Reading the interface of a minibinder for uridine kinase

The target is uridine kinase, the enzyme that phosphorylates uridine. The sequence used, possibly one domain of it, is: MSTNELINVMKKHKENRFILGIDGLSRSGKTTFVANLKENMKQEGIPFHIFHIDDHIVERNKRYHTGYEEWYEYYYLQWDIEWLRQKFFQKLQHETKLKLPFFHEETDICEMEKVQIPIVGVIVIEGVFLQRKEWRDFFHYMVYLDCPREIRFLRESEETQKNLSKFENRYWKAEDYYLETELPRDRADLVIE

The starting design, a 63-residue minibinder, is: SEREVRRLERFIASVQRLYRQEVRRRGPESERAQRYAPGLPRLFRMLGEAREEWARERAESGQ

Folding the sequences together gives this model.
Amino acid sequence: MSTNELINVMKKHKENRFILGIDGLSRSGKTTFVANLKENMKQEGIPFHIFHIDDHIVERNKRYHTGYEEWYEYYYLQWDIEWLRQKFFQKLQHETKLKLPFFHEETDICEMEKVQIPIVGVIVIEGVFLQRKEWRDFFHYMVYLDCPREIRFLRESEETQKNLSKFENRYWKAEDYYLETELPRDRADLVIE
Amino acid sequence: SEREVRRLERFIASVQRLYRQEVRRRGPESERAQRYAPGLPRLFRMLGEAREEWARERAESGQ
Repeated sequence: MSTNELINVMKKHKENRFILGIDGLSRSGKTTFVANLKENMKQEGIPFHIFHIDDHIVERNKRYHTGYEEWYEYYYLQWDIEWLRQKFFQKLQHETKLKLPFFHEETDICEMEKVQIPIVGVIVIEGVFLQRKEWRDFFHYMVYLDCPREIRFLRESEETQKNLSKFENRYWKAEDYYLETELPRDRADLVIE
Repeated sequence: SEREVRRLERFIASVQRLYRQEVRRRGPESERAQRYAPGLPRLFRMLGEAREEWARERAESGQ
């Protein structure tokens, strides 16, 4: 399947609410892909809204130094998985107004904000770990951006690269867990390399 | 520390292996090949710094 097939799928469903996932591990090219997708939807006159799952992470004291291993903190504790299932993913099916916590890194505070979404059109959700069992069934179509870990790490800033042990213990172990248990490449409708 | 040095050595080896594989498959001008090669000088600089720190640690401990 190709990117043109994705555009055709979105056009075919433009009279309904279509929930589209853009899944990929950190630094896999999701930002560029979503920017291109946004331009395509504008050109086709498709109503849309874009959510970034990283906007909805919890405060740091809930995901750092918890007594759990770092990979568990990143995979299971970074988000309130069950709250988002009930109050975001379930509501995406029918609601036009949502109330969601937005994490503000500068203050380390989550603030509840109202979000208006279109009745019909494409709702894009972009992020990591989107195909976890608690969330995967809410998507109508899933794109997985498959990028080698080495390339993704080289995209990090020089300062971030200095902490290779954090990547080994926190990020890459969580990524390995995701890849092994959820098989996101195999389950996605479209894989981009 | 020795652990930091070995971590960087393993990662650099992985990057070099993947770079050579990508060049063989798609040539040195491919997007992936161009992403690997510029990153290696930074990684080697980091490795050199880690090796110097480990040497200082050994000298201070009498090893």

The site on the target is mostly helical and runs roughly from D146 to W172. It mixes hydrophobic residues (I151, F153, L154, L164, W172) with charged ones (E150, R155, E158, E168), and two binder helices lie against it. Below, positions up to 63 are the binder's and higher ones are the target's.

All structures and binding effects here are predictions, not measurements. Each trial mutates the running best, initially the starting design, and is compared with it.

Problem 1. Would Y36N hurt the binder's predicted grip on the target?

Solution. Yes, it should weaken binding, so the start is retained. Y36, in the second helix, rests against the target's I151. The variant cannot be placed reliably, but small, polar asparagine is probably a poor substitute for a ring covering a hydrophobic side chain.

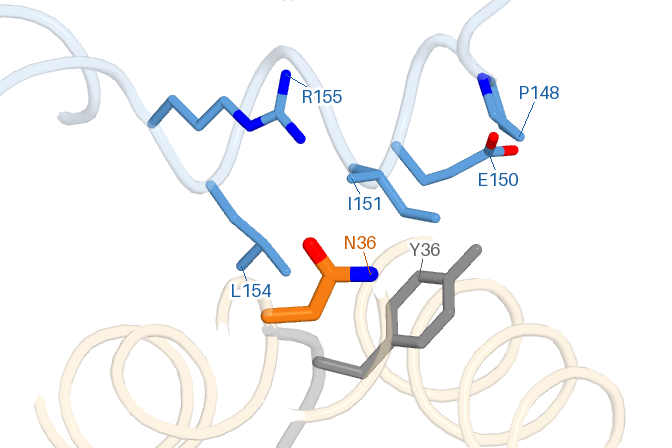
Y36N near the target's I151 and L154, with the old side chain gray, the new one orange and target residues blue. Dashes in these pictures mark polar contacts in a single prediction; some don't hold up in repeat predictions, and the text doesn't count them.

Problem 2. Does V15P with R42K enhance modelled binding?

Solution. No, it reduces it, and the pair is dropped. V15 touches the target's E150, while R42 forms a salt bridge with E158 and hydrogen bonds to Q161 and the E156 backbone. No dependable complex emerges. Proline may disrupt the first helix and lysine may support fewer hydrogen bonds, but their effects cannot be separated.

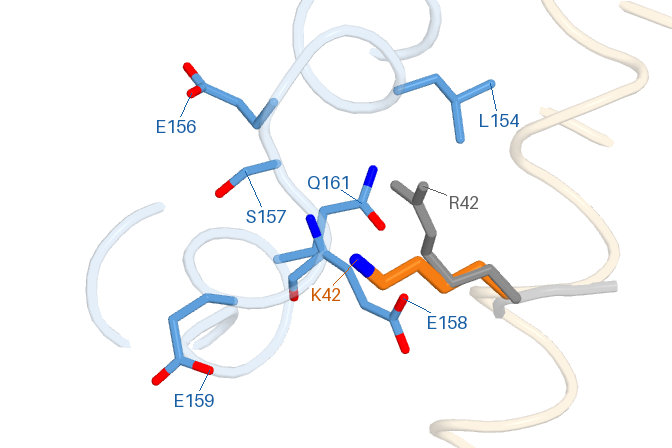
R42K near the target's E156, E158 and Q161, with the variant laid onto the earlier design's pose.

Problem 3. Predict the consequence of R7N with F11Y for target engagement.

Solution. Probably weaker engagement, so neither is kept. R7 lies along the target's L164 and S165 and pairs with E168, and F11 nestles among E150, F153 and W172. The variant's position is uncertain, and either mutation could be responsible.

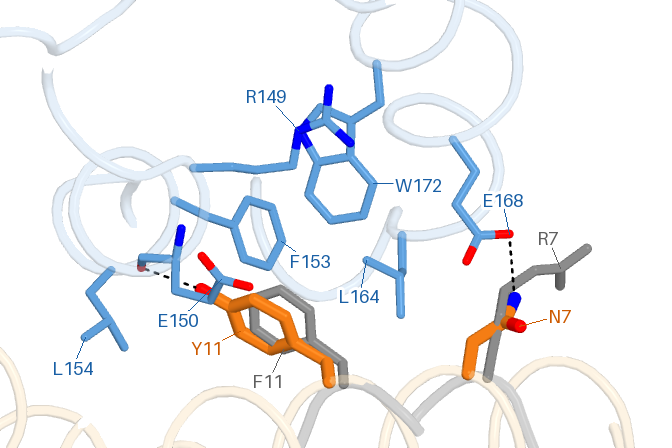
R7N and F11Y near the target's F153, L164, E168 and W172.

Problem 4. Would F11Y alone loosen the predicted grip?

Solution. Yes, binding should weaken, leaving the start as the running best. Again the binder has no trustworthy placement. Tyrosine adds only a hydroxyl, which suggests that the space beside the target's F153 and W172 accepts extra polarity or length poorly.

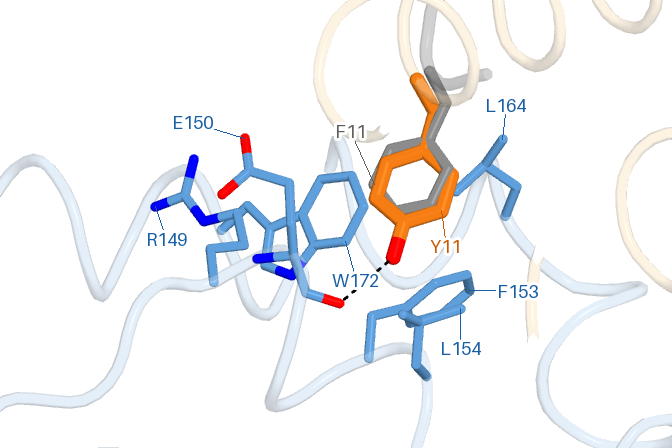
F11Y near the target's E150, F153 and W172.

Problem 5. Is R35I expected to enhance binding?

Solution. Yes, greatly, and it enters the running best. R35 touches the target's I151 but holds a positive charge near R155. Isoleucine contacts both I151 and L154, probably replacing repulsion with hydrophobic packing. The gain comes even though R42, R45 and M46 lose contacts with E156, E158 and Q161, respectively.

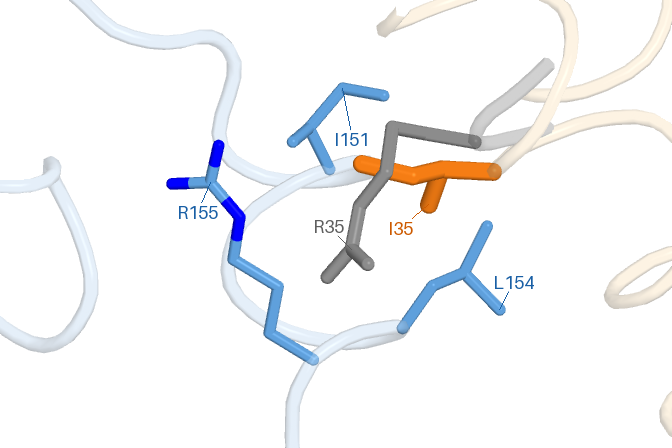
R35I beside the target's I151, L154 and R155.

Problem 6. Predict how R32Y affects engagement.

Solution. Probably stronger engagement, and the mutation is carried forward. Tyrosine gives up arginine's hydrogen bond to the target's D146 backbone, keeps P148 and I151, and adds C147. Its ring plausibly suits this largely nonpolar patch. Next door, the binder's E31 gains a salt bridge with R155.

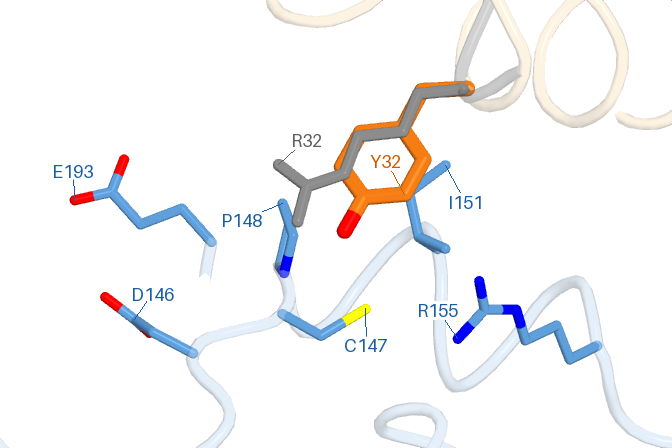
R32Y near the target's D146, C147, P148 and I151.

Problem 7. Would F11K hurt the modelled grip?

Solution. Yes, it should weaken binding severely, so F11 stays. Lysine still lies against the target's F153 and W172 and forms a salt bridge with E150, while R45 and M46 regain contacts. The likely cost is burying a charge where a hydrophobic ring sat, consistent with F11Y.

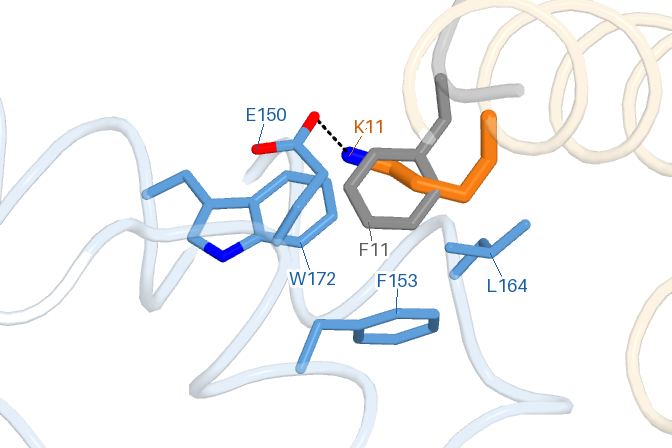
F11K among the target's E150, F153 and W172.

Problem 8. Does I35M enhance predicted binding?

Solution. No, it reduces it, and I35 remains. Methionine keeps the target's I151 and L154 and also reaches R155, so the contacts alone do not explain the loss. Perhaps the stiffer, branched isoleucine fits more snugly.

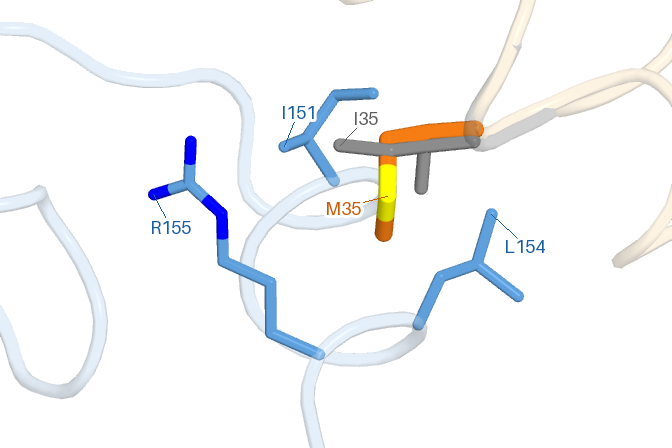
I35M beside the target's I151, L154 and R155.

Problem 9. What is S14R likely to do to engagement?

Solution. Probably very little, and S14 is retained. In the first helix, serine's hydrogen bond to the target's E150 becomes a salt bridge, and F11, Y36 and M46 add contacts. One polar interaction may simply stand in for another.

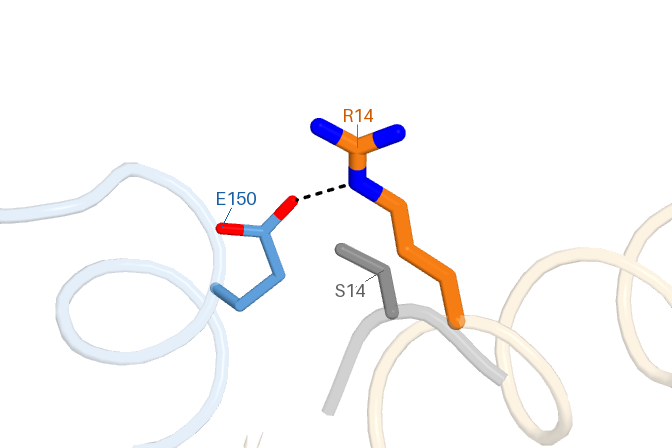
S14R beside the target's E150.

Problem 10. Would L8G weaken the predicted hold on the target?

Solution. Yes, it should, so L8 stays. Leucine sits against the target's L164, which glycine hardly reaches. Lost packing and a more flexible first helix probably outweigh the contacts that the second helix gains with E158 and Q161.

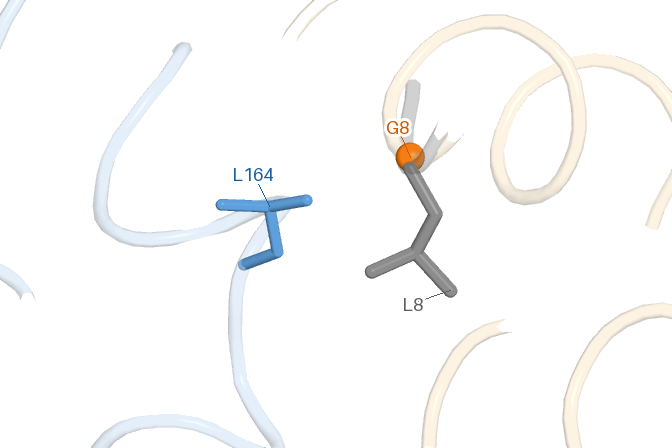
L8G beside the target's L164.

Problem 11. Does S14Y improve computed binding?

Solution. No, it reduces it, and the mutation is dropped. Tyrosine still touches the target's E150 but loses the hydrogen bond, and gains elsewhere do not compensate. Since serine and arginine fare alike, a polar interaction with this carboxylate seems to matter.

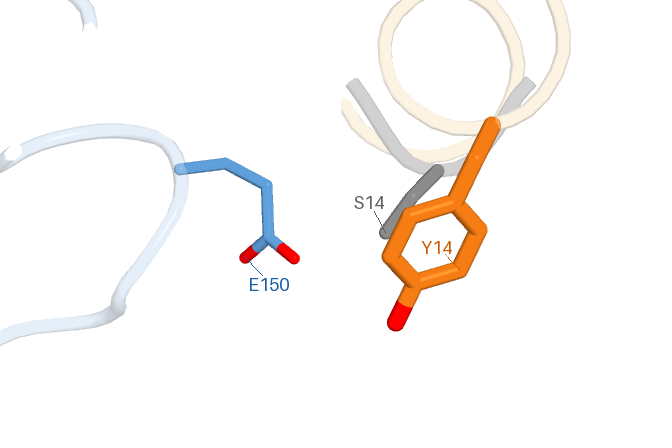
S14Y beside the target's E150.

Problem 12. Predict the effect of E4K on engagement.

Solution. Probably no change, so E4 stays. Glutamate only grazes the target's S165, and lysine finds no lasting partner. R7 and Y32 lose contact with S165 and C147, respectively, but position 4 seems too peripheral for its charge to matter much.

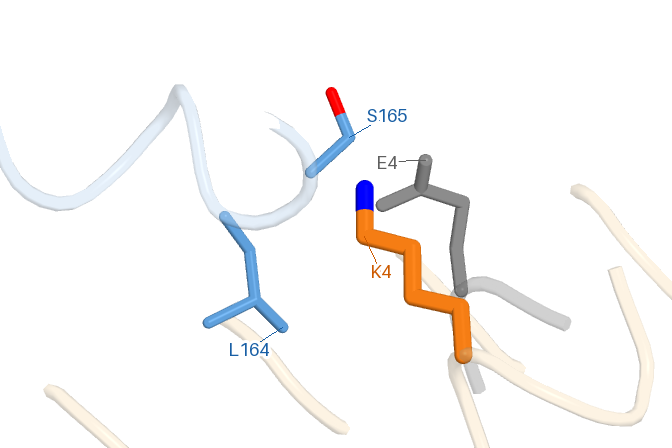
E4K near the target's L164 and S165.

Problem 13. Would R7F with F11L hurt the predicted grip?

Solution. No, it should improve it, and both join the running best. F7 gives up arginine's salt bridge with the target's E168 but lies against L164, E168 and W172. The smaller L11 keeps only F153, so W172 passes from one binder position to the other. Elsewhere, E4 reaches L164, R42 hydrogen bonds to Q161 and L43 meets F153. The pair may cover the hydrophobic patch better, though neither mutation can be credited alone.

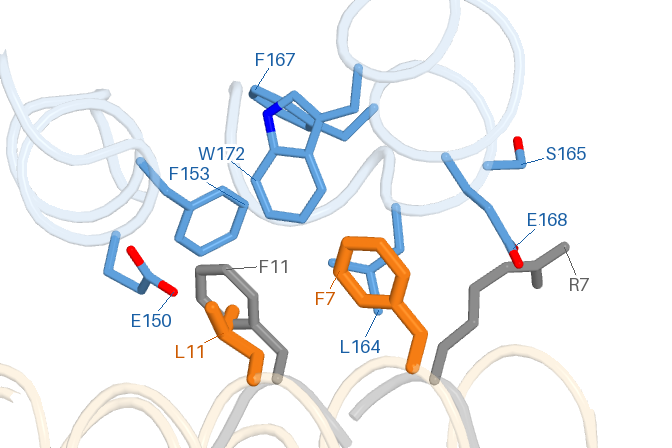
R7F and F11L near the target's F153, L164, E168 and W172.

Problem 14. Does E31Q enhance modelled binding?

Solution. No, binding looks unaltered, and E31 is retained. Glutamine loses the salt bridge with the target's R155 and makes no stable contact in its place, suggesting that this bridge contributes little.

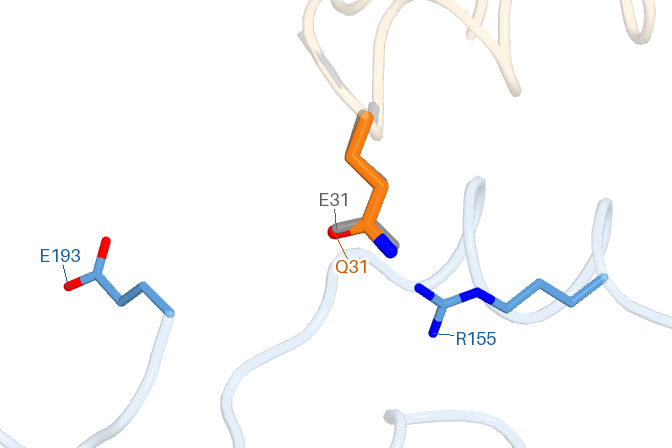
E31Q near the target's R155 and E193.

Problem 15. Predict the consequence of R3E with F7R.

Solution. Probably weaker engagement, so both are dropped. Position 3 loses its salt bridge with the target's E168, while R7 forms one but lacks the ring's contact with W172. E4 and L43 also slip off L164 and F153. Uncovering W172 is a plausible cause, although the charge reversal may contribute.

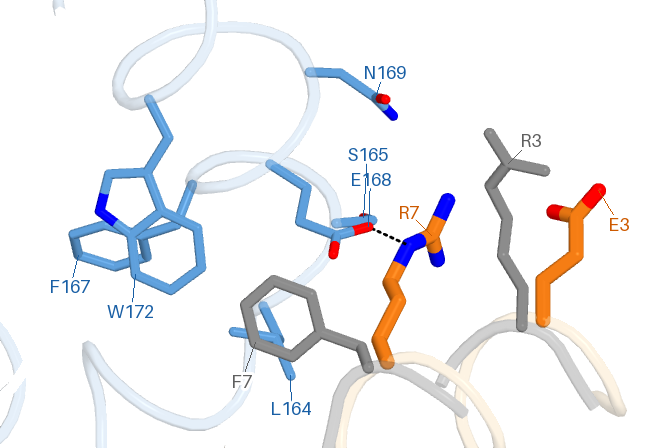
R3E and F7R near the target's L164, E168 and W172.

Problem 16. Would F7L with R42E loosen the modelled grip?

Solution. No, binding should hold steady, and the running best is unchanged. Leucine keeps the ring's contacts with the target's L164, E168 and W172. E42 loses arginine's hydrogen bonds to Q161 and the L154 backbone and sits near the like-charged E158, but R45 gains a salt bridge with E158. Both mutations may be tolerated, or their effects may cancel.

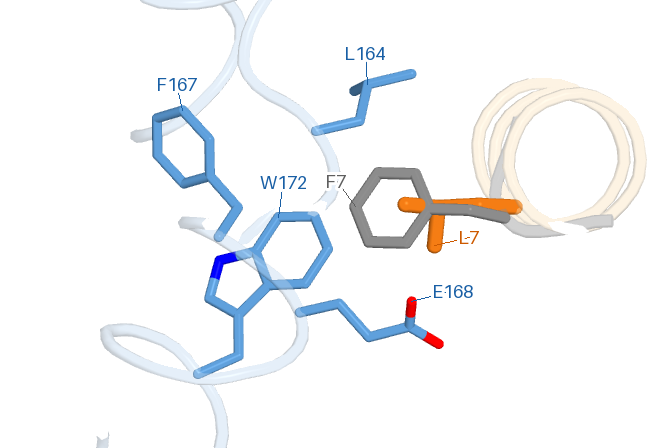
F7L near the target's L164, E168 and W172.

Problem 17. Is R3S predicted to enhance binding?

Solution. No, binding should be about the same, and R3 stays. Serine loses the salt bridge with the target's E168, while R42 gains one with E158. The lost bridge may be dispensable because the binder's R10 also pairs with E168.

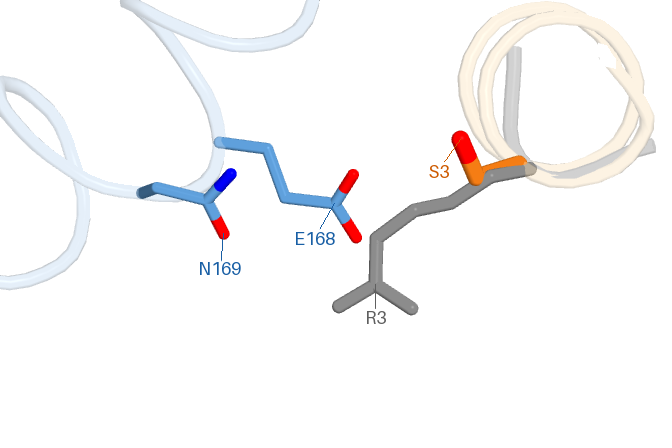
R3S near the target's E168 and N169.

The overall best comes from trial 13. It carries R7F, F11L, R32Y and R35I, has a confidently modelled interface and is predicted to bind far better than the start. Its sequence is: SEREVRFLERLIASVQRLYRQEVRRRGPESEYAQIYAPGLPRLFRMLGEAREEWARERAESGQ

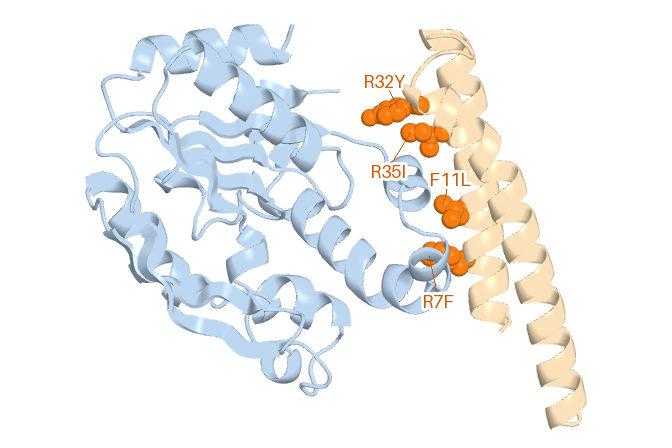
The whole final complex, with the target pale blue, the binder pale orange and side chains that differ from the start as orange spheres.

For this target, the predictions favor covering two hydrophobic patches. The first helix meets the target's F153, L164 and W172 with phenylalanine at 7 (leucine may also serve) and leucines at 8 and 11. The second covers the target's P148, I151 and L154 with tyrosines at 32 and 36 and isoleucine, in preference to methionine, at 35. Position 14 does best with a polar partner for the target's E150, either serine or arginine, whereas the salt bridges from positions 3 and 31 appear optional.

The predictions disfavor arginine at 35 beside the target's R155, lysine or tyrosine at 11, tyrosine at 14, and trading packing side chains for glycine at 8 or asparagine at 36. Proline at 15 is also suspect, though it is tested only in a pair.